# Nanobody replacements against an archaeal RelE/ParE family toxin

The target was an archaeal RelE/ParE family toxin from a type II toxin-antitoxin system.

Target sequence: MAYRVFRSDHYNKKLEKIDASEQDRIKKFEQMLKEQPFSGKPLGYKFFREKKFNGKRMLFLVYEEYKCIFIVTITHKKAQQHEIDLIKANLDIYKEELKKLIGEI

Starting nanobody, numbered sequentially along the chain: EVQLVESGGGVVQPGGSLRLSCAASGFTSRIDSMYWYRQAAGIERELIASITYRGNIYYVDSVKGRFTISRDNSENTMYLQMNSLRAEDTGLYYCAAAQMRRFGPEQYWGQGTLVTVSS

A model of the two together, with the target as the first chain:
């Protein structure tokens, strides 16, 4: 069963600033995630993953229980650790917001 | 208007303790997460601890076991109890707050309070 892919407003704004050919490669990866949700490299948890794109990293969360993926951001390599720490600090909030979005609460 | 005001910074000797406070005002809805950041001279600001409104706590390794974050949701106030302070803890400590907006945080910042650990 295909996963539903959700994208943060923050990610969408950053994606718009990336050149068109690179955006196409990133969007192809978004479509692949629907069938292969555990793509990319884990970041300390199976459900928290990264995918590299020419000097940038997509950071995303996989919610296997709900068959959903939430793409949190795309960031430069230099800022990646800061973004990873912020996501880890907010895991329970991200899950709560996803559950609201899909009607579980 | 939204404000975050830090207090409690000062000068202490190595091994000493300090308690920082951050008072939040002007927020019209729930503050989802609150954070302490630290900035040493010549270094980028780094997250050191966070607490969500549900009480989920995160620490970076360098402060784990020595610092304790807490939060009073009724007062919109966050605290950082800093024990066993070291010279490398010297820096400007910032409070930050976030509200989740459409699957992304909107973040607000305080002005910082200075902590100096020296003999």
């Amino acid at each position: 069963m295909a996963y539903r892919v959700f994208r943060s407003d923050h990610y969408n704004k950053k994606l718009e600033k990336i050149d068109a050919s690179e955006q196409d490669r990133i969007k192809k990866f978004e479509q692949m995630l629907k069938e292969q949700p555990f793509s990319g490299k884990p970041l300390g948890y199976k459900f928290f993953r990264e995918k590299k794109f020419n000097g940038k990293r997509m950071l995303f969360l996989v919610y296997e229980e709900y068959k959903c993926i939430f793409i949190v951001t795309i960031t430069h390599k230099k800022a990646q650790q800061h973004e990873i720490d912020l996501i880890k600090a907010n895991l329970d909030i991200y899950k709560e917001e996803l559950k609201k979005l899909i009607g579980e609460i | 208007e939204v404000q975050l005001v830090e207090s409690g910074g000062g000068v202490v000797q190595p091994g000493g303790s300090l308690r920082l406070s951050c008072a939040a005002s002007g927020f019209t809805s729930r503050i989802d997460s609150m954070y302490w950041y630290r900035q040493a001279a010549g270094i980028e600001r780094e997250l050191i601890a966070s607490i969500t409104y549900r009480g989920n706590i995160y620490y970076v390794d360098s402060v784990k076991g020595r610092f304790t974050i807490s939060r009073d949701n009724s007062e919109n106030t966050m605290y950082l109890q800093m024990n066993s302070l070291r010279a490398e803890d010297t820096g400007l400590y910032y409070c930050a707050a976030a509200q989740m907006r459409r699957f992304g945080p909107e973040q607000y910042w305080g002005q910082g309070t200075l902590v100096t650990v020296s003999s």

All structures and outcomes described here were predicted by a model, and none was verified by measurement.

## N56S, Y58F and F103L

The first mutant combined N56S and Y58F in the nanobody's CDR2 loop with F103L in CDR3. The starting design could not be placed reliably on the toxin, so the old residues had no assignable contacts.

The mutant came out ahead in the prediction and became the template, the design on which further replacements were made. S56 hydrogen-bonded to target D92, F58 lay against target D85, K88 and A89, and L103 met target F6, F70 and L101. Leucine plausibly suited that hydrophobic patch, although the gain belonged to the three replacements together.

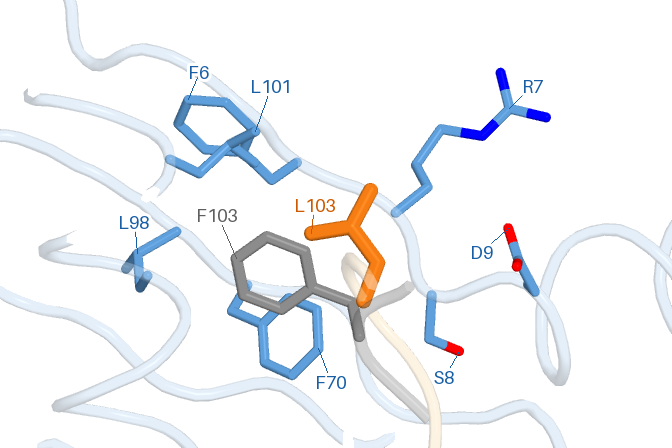
F103L near target F6, F70, L98 and L101, with the old side chain gray, the new one orange and target residues blue. These views use one predicted model apiece and draw its polar contacts as dashes; the text counts only contacts that most of the models share.

## D32I

In CDR1, D32 rested against target I93, close to the like charge of target E97. Replacing it with isoleucine was predicted to be strongly deleterious, and the template was kept.

The mutant had no dependable placement on the toxin. Removing a repulsion and offering I93 a hydrophobic partner might have been expected to help, so the contacts did not explain the loss.

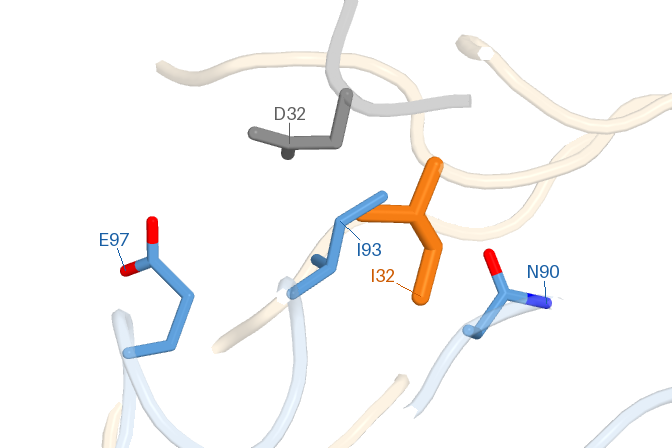
D32I beside target N90, I93 and E97.

## G104T

G104 in CDR3, which only grazed target D9, was replaced with threonine. The result was a large predicted gain, and this mutant became the template.

T104 hydrogen-bonded to the backbone of target D9 and H10 and leaned on H10. Nearby, binder R102 gained a backbone-to-backbone hydrogen bond with target D9 and binder P105 reached target Y94, while framework L47 lost contact with target L86. Threonine supplies a hydroxyl and is much less flexible than glycine, so it probably both anchored the loop and steadied its neighbors.

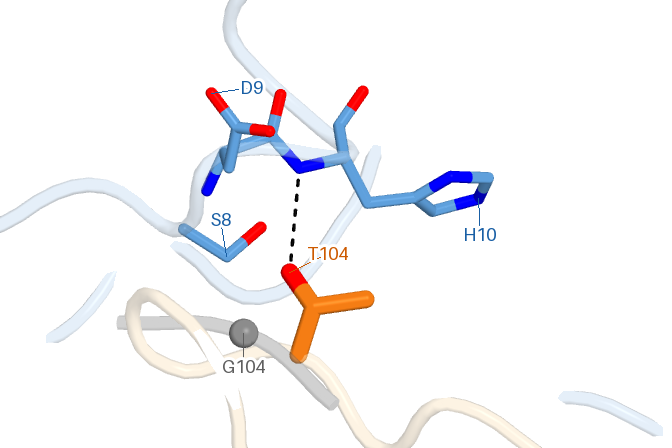
G104T beside target S8, D9 and H10.

## Y35H, T52N and R102N

This mutant carried Y35H in CDR1, T52N in CDR2 and R102N in CDR3. Y35 had touched target L86 and hydrogen-bonded to target N90, T52 had bonded to target D92 while touching I93, and R102 had paired with the backbone of target D9.

It came out far behind the template in the prediction. N52 kept the bond to D92, but H35 and N102 only brushed their partners, and binder L103 lost target S8 and L101 while gaining E97. Histidine may have been too short to stand in for tyrosine, though its share of the loss could not be separated.

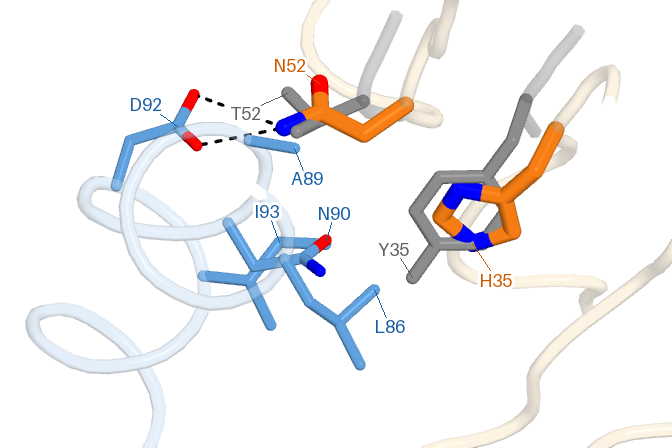
T52N and Y35H near target L86, N90, D92 and I93.

## D32M, S50Y and S56R

D32M in CDR1 was joined by S50Y and S56R in CDR2. In the template, D32 touched target I93, S50 just reached target A89, and S56 hydrogen-bonded to target D92.

A large predicted loss followed, with no reliable arrangement of the complex. Two small serines had become bulky residues facing a target helix, so crowding was one possible cause. Losing D32, already costly with isoleucine, was another.

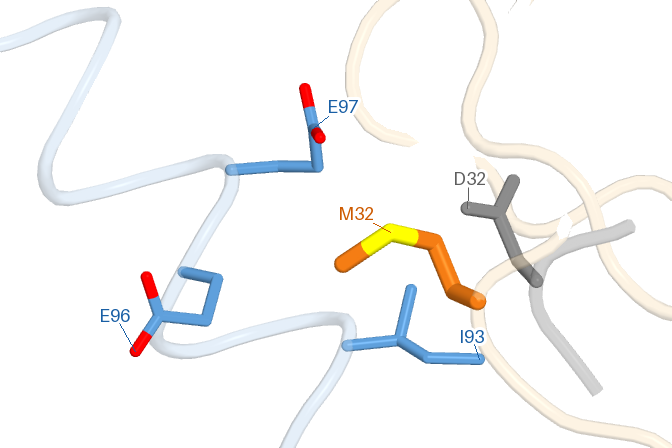
D32M near target I93, E96 and E97.

## S33T and S56N

S33T added a methyl group to a CDR1 residue that hydrogen-bonded to target N90, while S56N restored the starting residue at a CDR2 position that bonded to target D92. The pair was predicted to be beneficial, and both entered the template.

T33 kept the bond to N90. N56 touched D92 without a hydrogen bond, and binder Y35 lost its packing against N90. These contacts offered no clear reason for the gain, although the branched threonine may have held CDR1 in a more favorable shape.

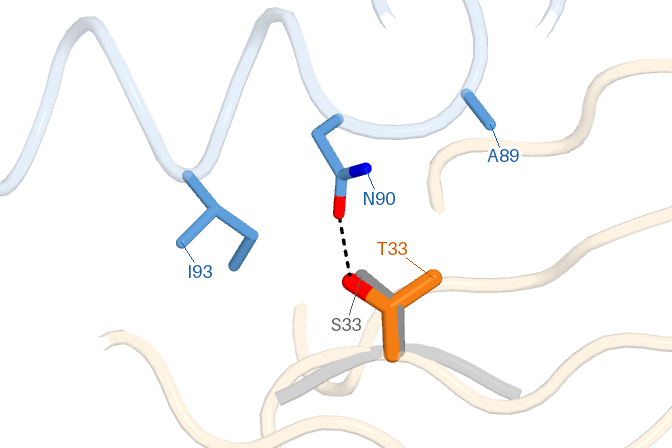
S33T beside target A89, N90 and I93.

## Y53F

Y53 in CDR2 lay against target I93 and E96 and hydrogen-bonded to the latter. Removing its hydroxyl with Y53F was predicted to be neutral, and the template retained tyrosine.

F53 made no persistent contact with the toxin. Binder R54 now touched I93, and binder D32 came near the like charge of E96. The bond from Y53 therefore seemed dispensable, perhaps because neighboring residues could adjust.

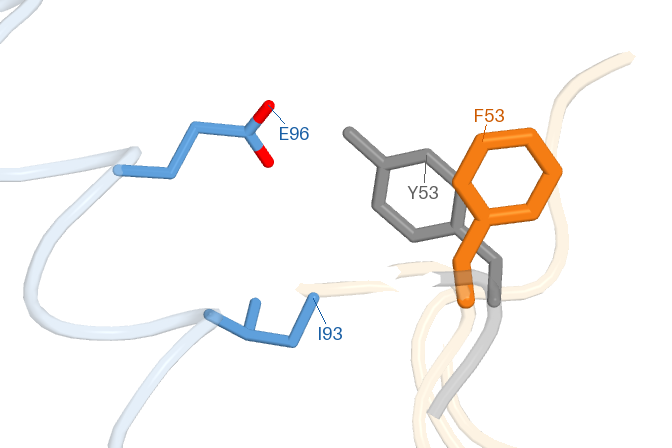
Y53F beside target I93 and E96.

## T33S

T33, the CDR1 residue bonded to target N90, was returned to serine with binder N56 left in place. The mutant came out behind in the prediction, so threonine stayed.

S33 still made the hydrogen bond, but binder Y35 no longer rested on target A89. This single replacement isolated the value of the threonine methyl group, which may have helped position the surrounding side chains.

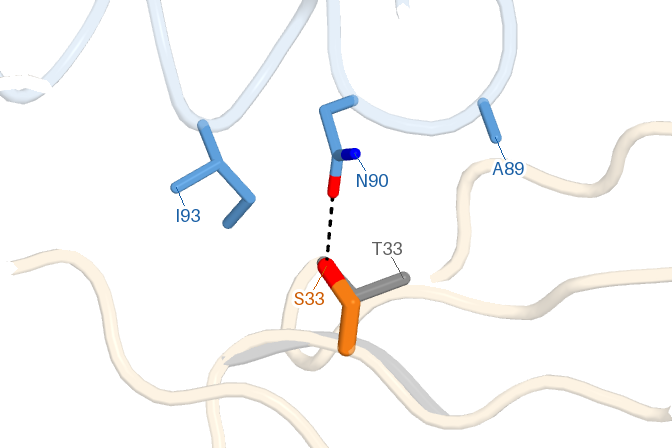
T33S beside target A89, N90 and I93.

## D32N, R54S and T104S

Here D32N in CDR1 accompanied R54S in CDR2 and T104S in CDR3. D32 had touched target I93, R54 had met target D92 and formed a salt bridge with E96, and T104 had bonded to the backbone of target D9 and H10.

The combination was predicted to be strongly deleterious and gave no trustworthy pose. Although two replacements were conservative, the set removed two charges and a branched side chain. Any of these might have mattered.

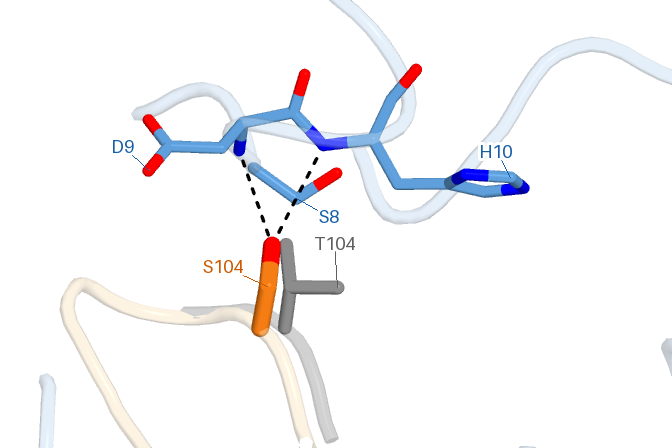
T104S beside target S8, D9 and H10.

## Y35Q and R54N

Y35Q in CDR1 and R54N in CDR2 introduced two amides. Y35 had covered target L86 and A89 while bonding to N90, and R54 had supplied a salt bridge to target E96.

The prediction put this mutant far behind the template. Both new residues made only glancing contact with the toxin. Amides can form hydrogen bonds, but these probably lacked the broad surface of tyrosine and the reach and charge of arginine.

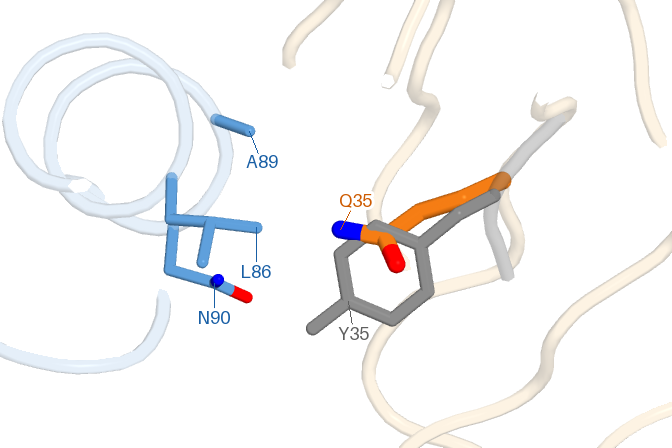
Y35Q near target L86, A89 and N90.

## Y35A and S50E

Y35A removed the CDR1 ring that met target L86, A89 and N90, and S50E placed an acid where a CDR2 serine had skimmed A89. Together they produced a large predicted loss.

The nanobody could no longer be positioned with confidence. Alanine may have left a gap, while glutamate may have forced a charge into a confined space, but neither effect was isolated.

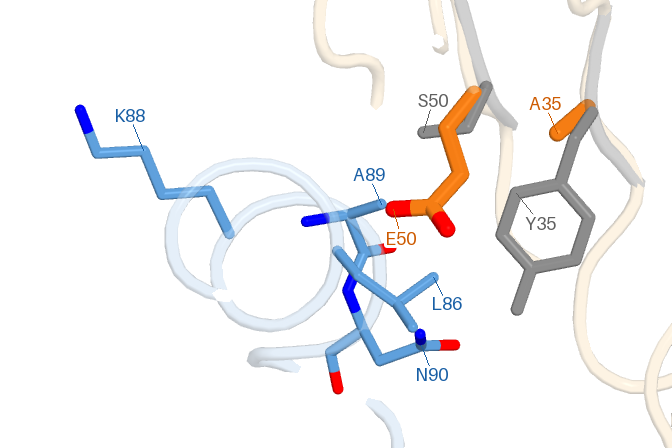
Y35A and S50E laid onto the template's pose, near target L86, K88, A89 and N90.

## T52H and R102F

T52H in CDR2 and R102F in CDR3 each introduced a ring. T52 had bonded to target D92 and touched I93, while R102 had rested on target D9 and paired with its backbone.

This mutant fell far behind in the prediction. F102 preserved the backbone bond, which needs no particular side chain, but H52 lost both the bond to D92 and the contact with I93. Binder R30 also lost its salt bridge to target E96, and binder T33 its bond to target N90. Despite a few new contacts elsewhere, the larger histidine may have unsettled the fit along this helix.

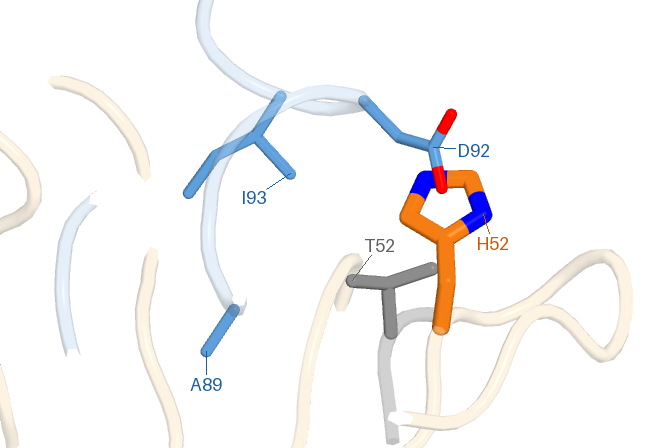
T52H beside target A89, D92 and I93.

## S50W, Y53M and T104V

S50W and Y53M in CDR2 were combined with T104V in CDR3. S50 had lightly touched target A89, Y53 had met target I93 and E96, and T104 had bonded to the target backbone at D9 and H10.

The predicted loss was large, and no reliable complex emerged. Valine resembles threonine in shape but lacks its hydrogen-bonding hydroxyl, and tryptophan may not have fitted at position 50. The separate effects remained unknown.

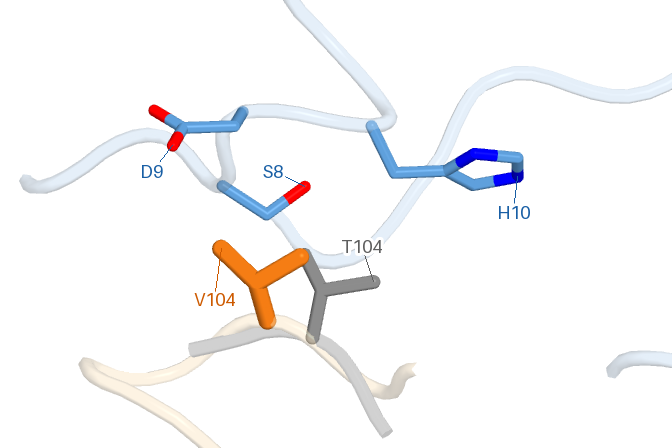
T104V beside target S8, D9 and H10.

## S50L, T52W and M100W

Three side chains grew, through S50L and T52W in CDR2 and M100W in CDR3. S50 had bordered target A89, T52 had bonded to target D92, and M100 had lain across target I93, Y94 and E97.

These replacements were predicted to be highly deleterious, leaving the nanobody without a credible pose. Added hydrophobic surface generally helps only where it fits, and these larger residues probably crowded the target helix.

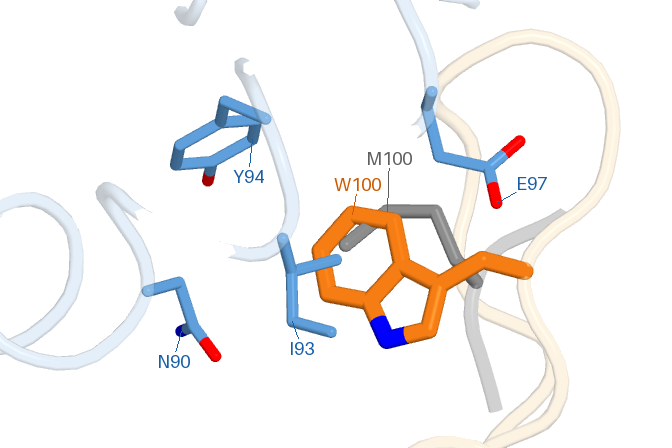
M100W near target N90, I93, Y94 and E97.

## R30E, Y35S and R102N

R30E and Y35S in CDR1 came with R102N in CDR3. R30 had formed a salt bridge with target E96 near the like charge of target K100. Y35 had met target L86, A89 and N90, and R102 had paired with target D9.

The mutant came out far behind in the prediction. N102 hydrogen-bonded to D9, but neither E30 nor S35 kept a stable contact, and binder L103 lost target L98. Any relief of repulsion from K100 was apparently outweighed, perhaps by losing the salt bridge and the tyrosine ring.

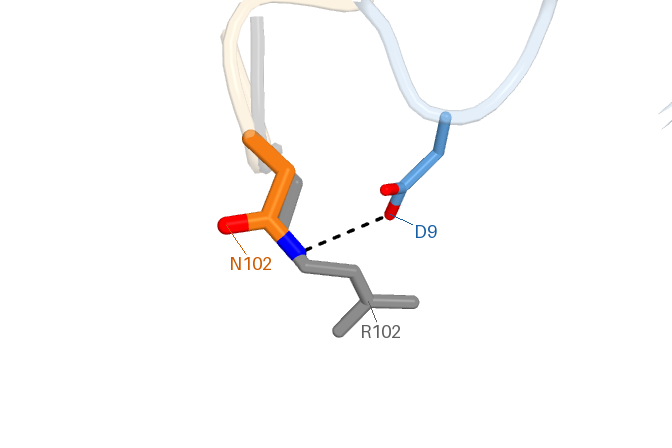
R102N beside target D9.

## F58Y

F58 in CDR2, which rested on target D85, K88 and A89, was returned to tyrosine. The prediction was essentially unchanged, and the template kept phenylalanine.

Y58 held the same contacts and added a hydrogen bond to D85. The shared ring probably did most of the work, since a hydrogen bond formed in competition with water often brings little net benefit.

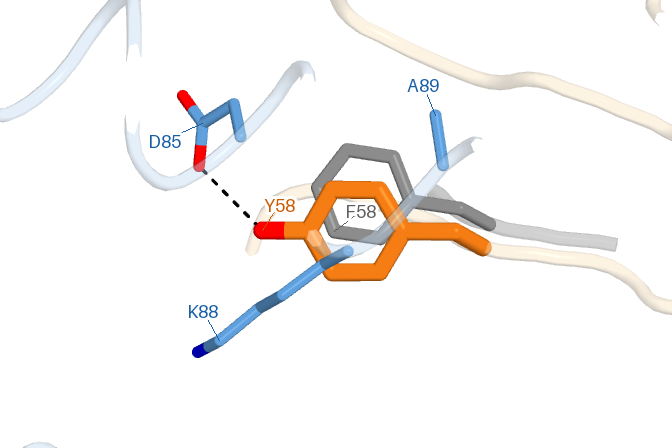
F58Y beside target D85, K88 and A89.

## The design with S33T, Y58F, F103L and G104T

The best design overall carried S33T, Y58F, F103L and G104T, with position 56 back at asparagine. It came out far ahead of the start in the prediction, and its interface was modelled with confidence.

Final sequence: EVQLVESGGGVVQPGGSLRLSCAASGFTSRIDTMYWYRQAAGIERELIASITYRGNIFYVDSVKGRFTISRDNSENTMYLQMNSLRAEDTGLYYCAAAQMRRLTPEQYWGQGTLVTVSS

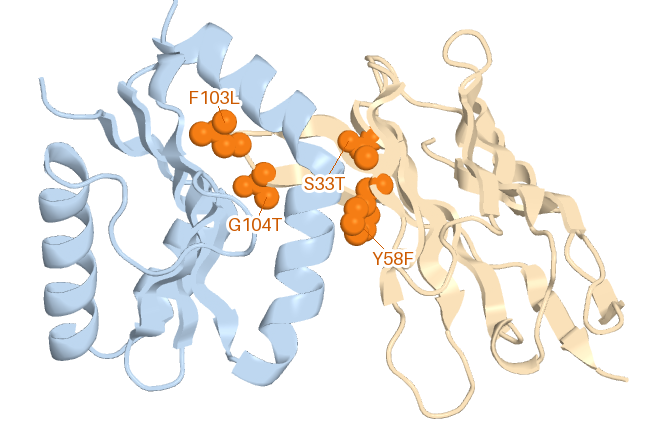
The whole final complex, with the target pale blue, the binder pale orange and side chains that differ from the start as orange spheres.

## What the predictions favored for this target

The predictions favored a binder that engaged the target's helical stretch from D85 to L101 while CDR3 reached the backbone at target D9 and H10. The clearest preferences, each isolated by a single replacement, were threonine over glycine at binder position 104, threonine over serine at 33, and aspartate over isoleucine at 32.

Evidence for other positions came from contacts and combined replacements. It pointed to binder L103 against target F70, L98 and L101, and to flexible M100 across target I93 and Y94. It also supported tyrosine at 35 for target L86 and N90, a compact hydrogen-bonding threonine at 52 for target D92, and arginines at 30 and 54 for target E96. Binder R102 contributed a backbone bond, and positions 53 and 58 accepted either phenylalanine or tyrosine.

The predictions disfavored mutants that replaced binder D32, shortened Y35, removed the positive charges facing target E96, or put bulky side chains at binder positions 50 and 52.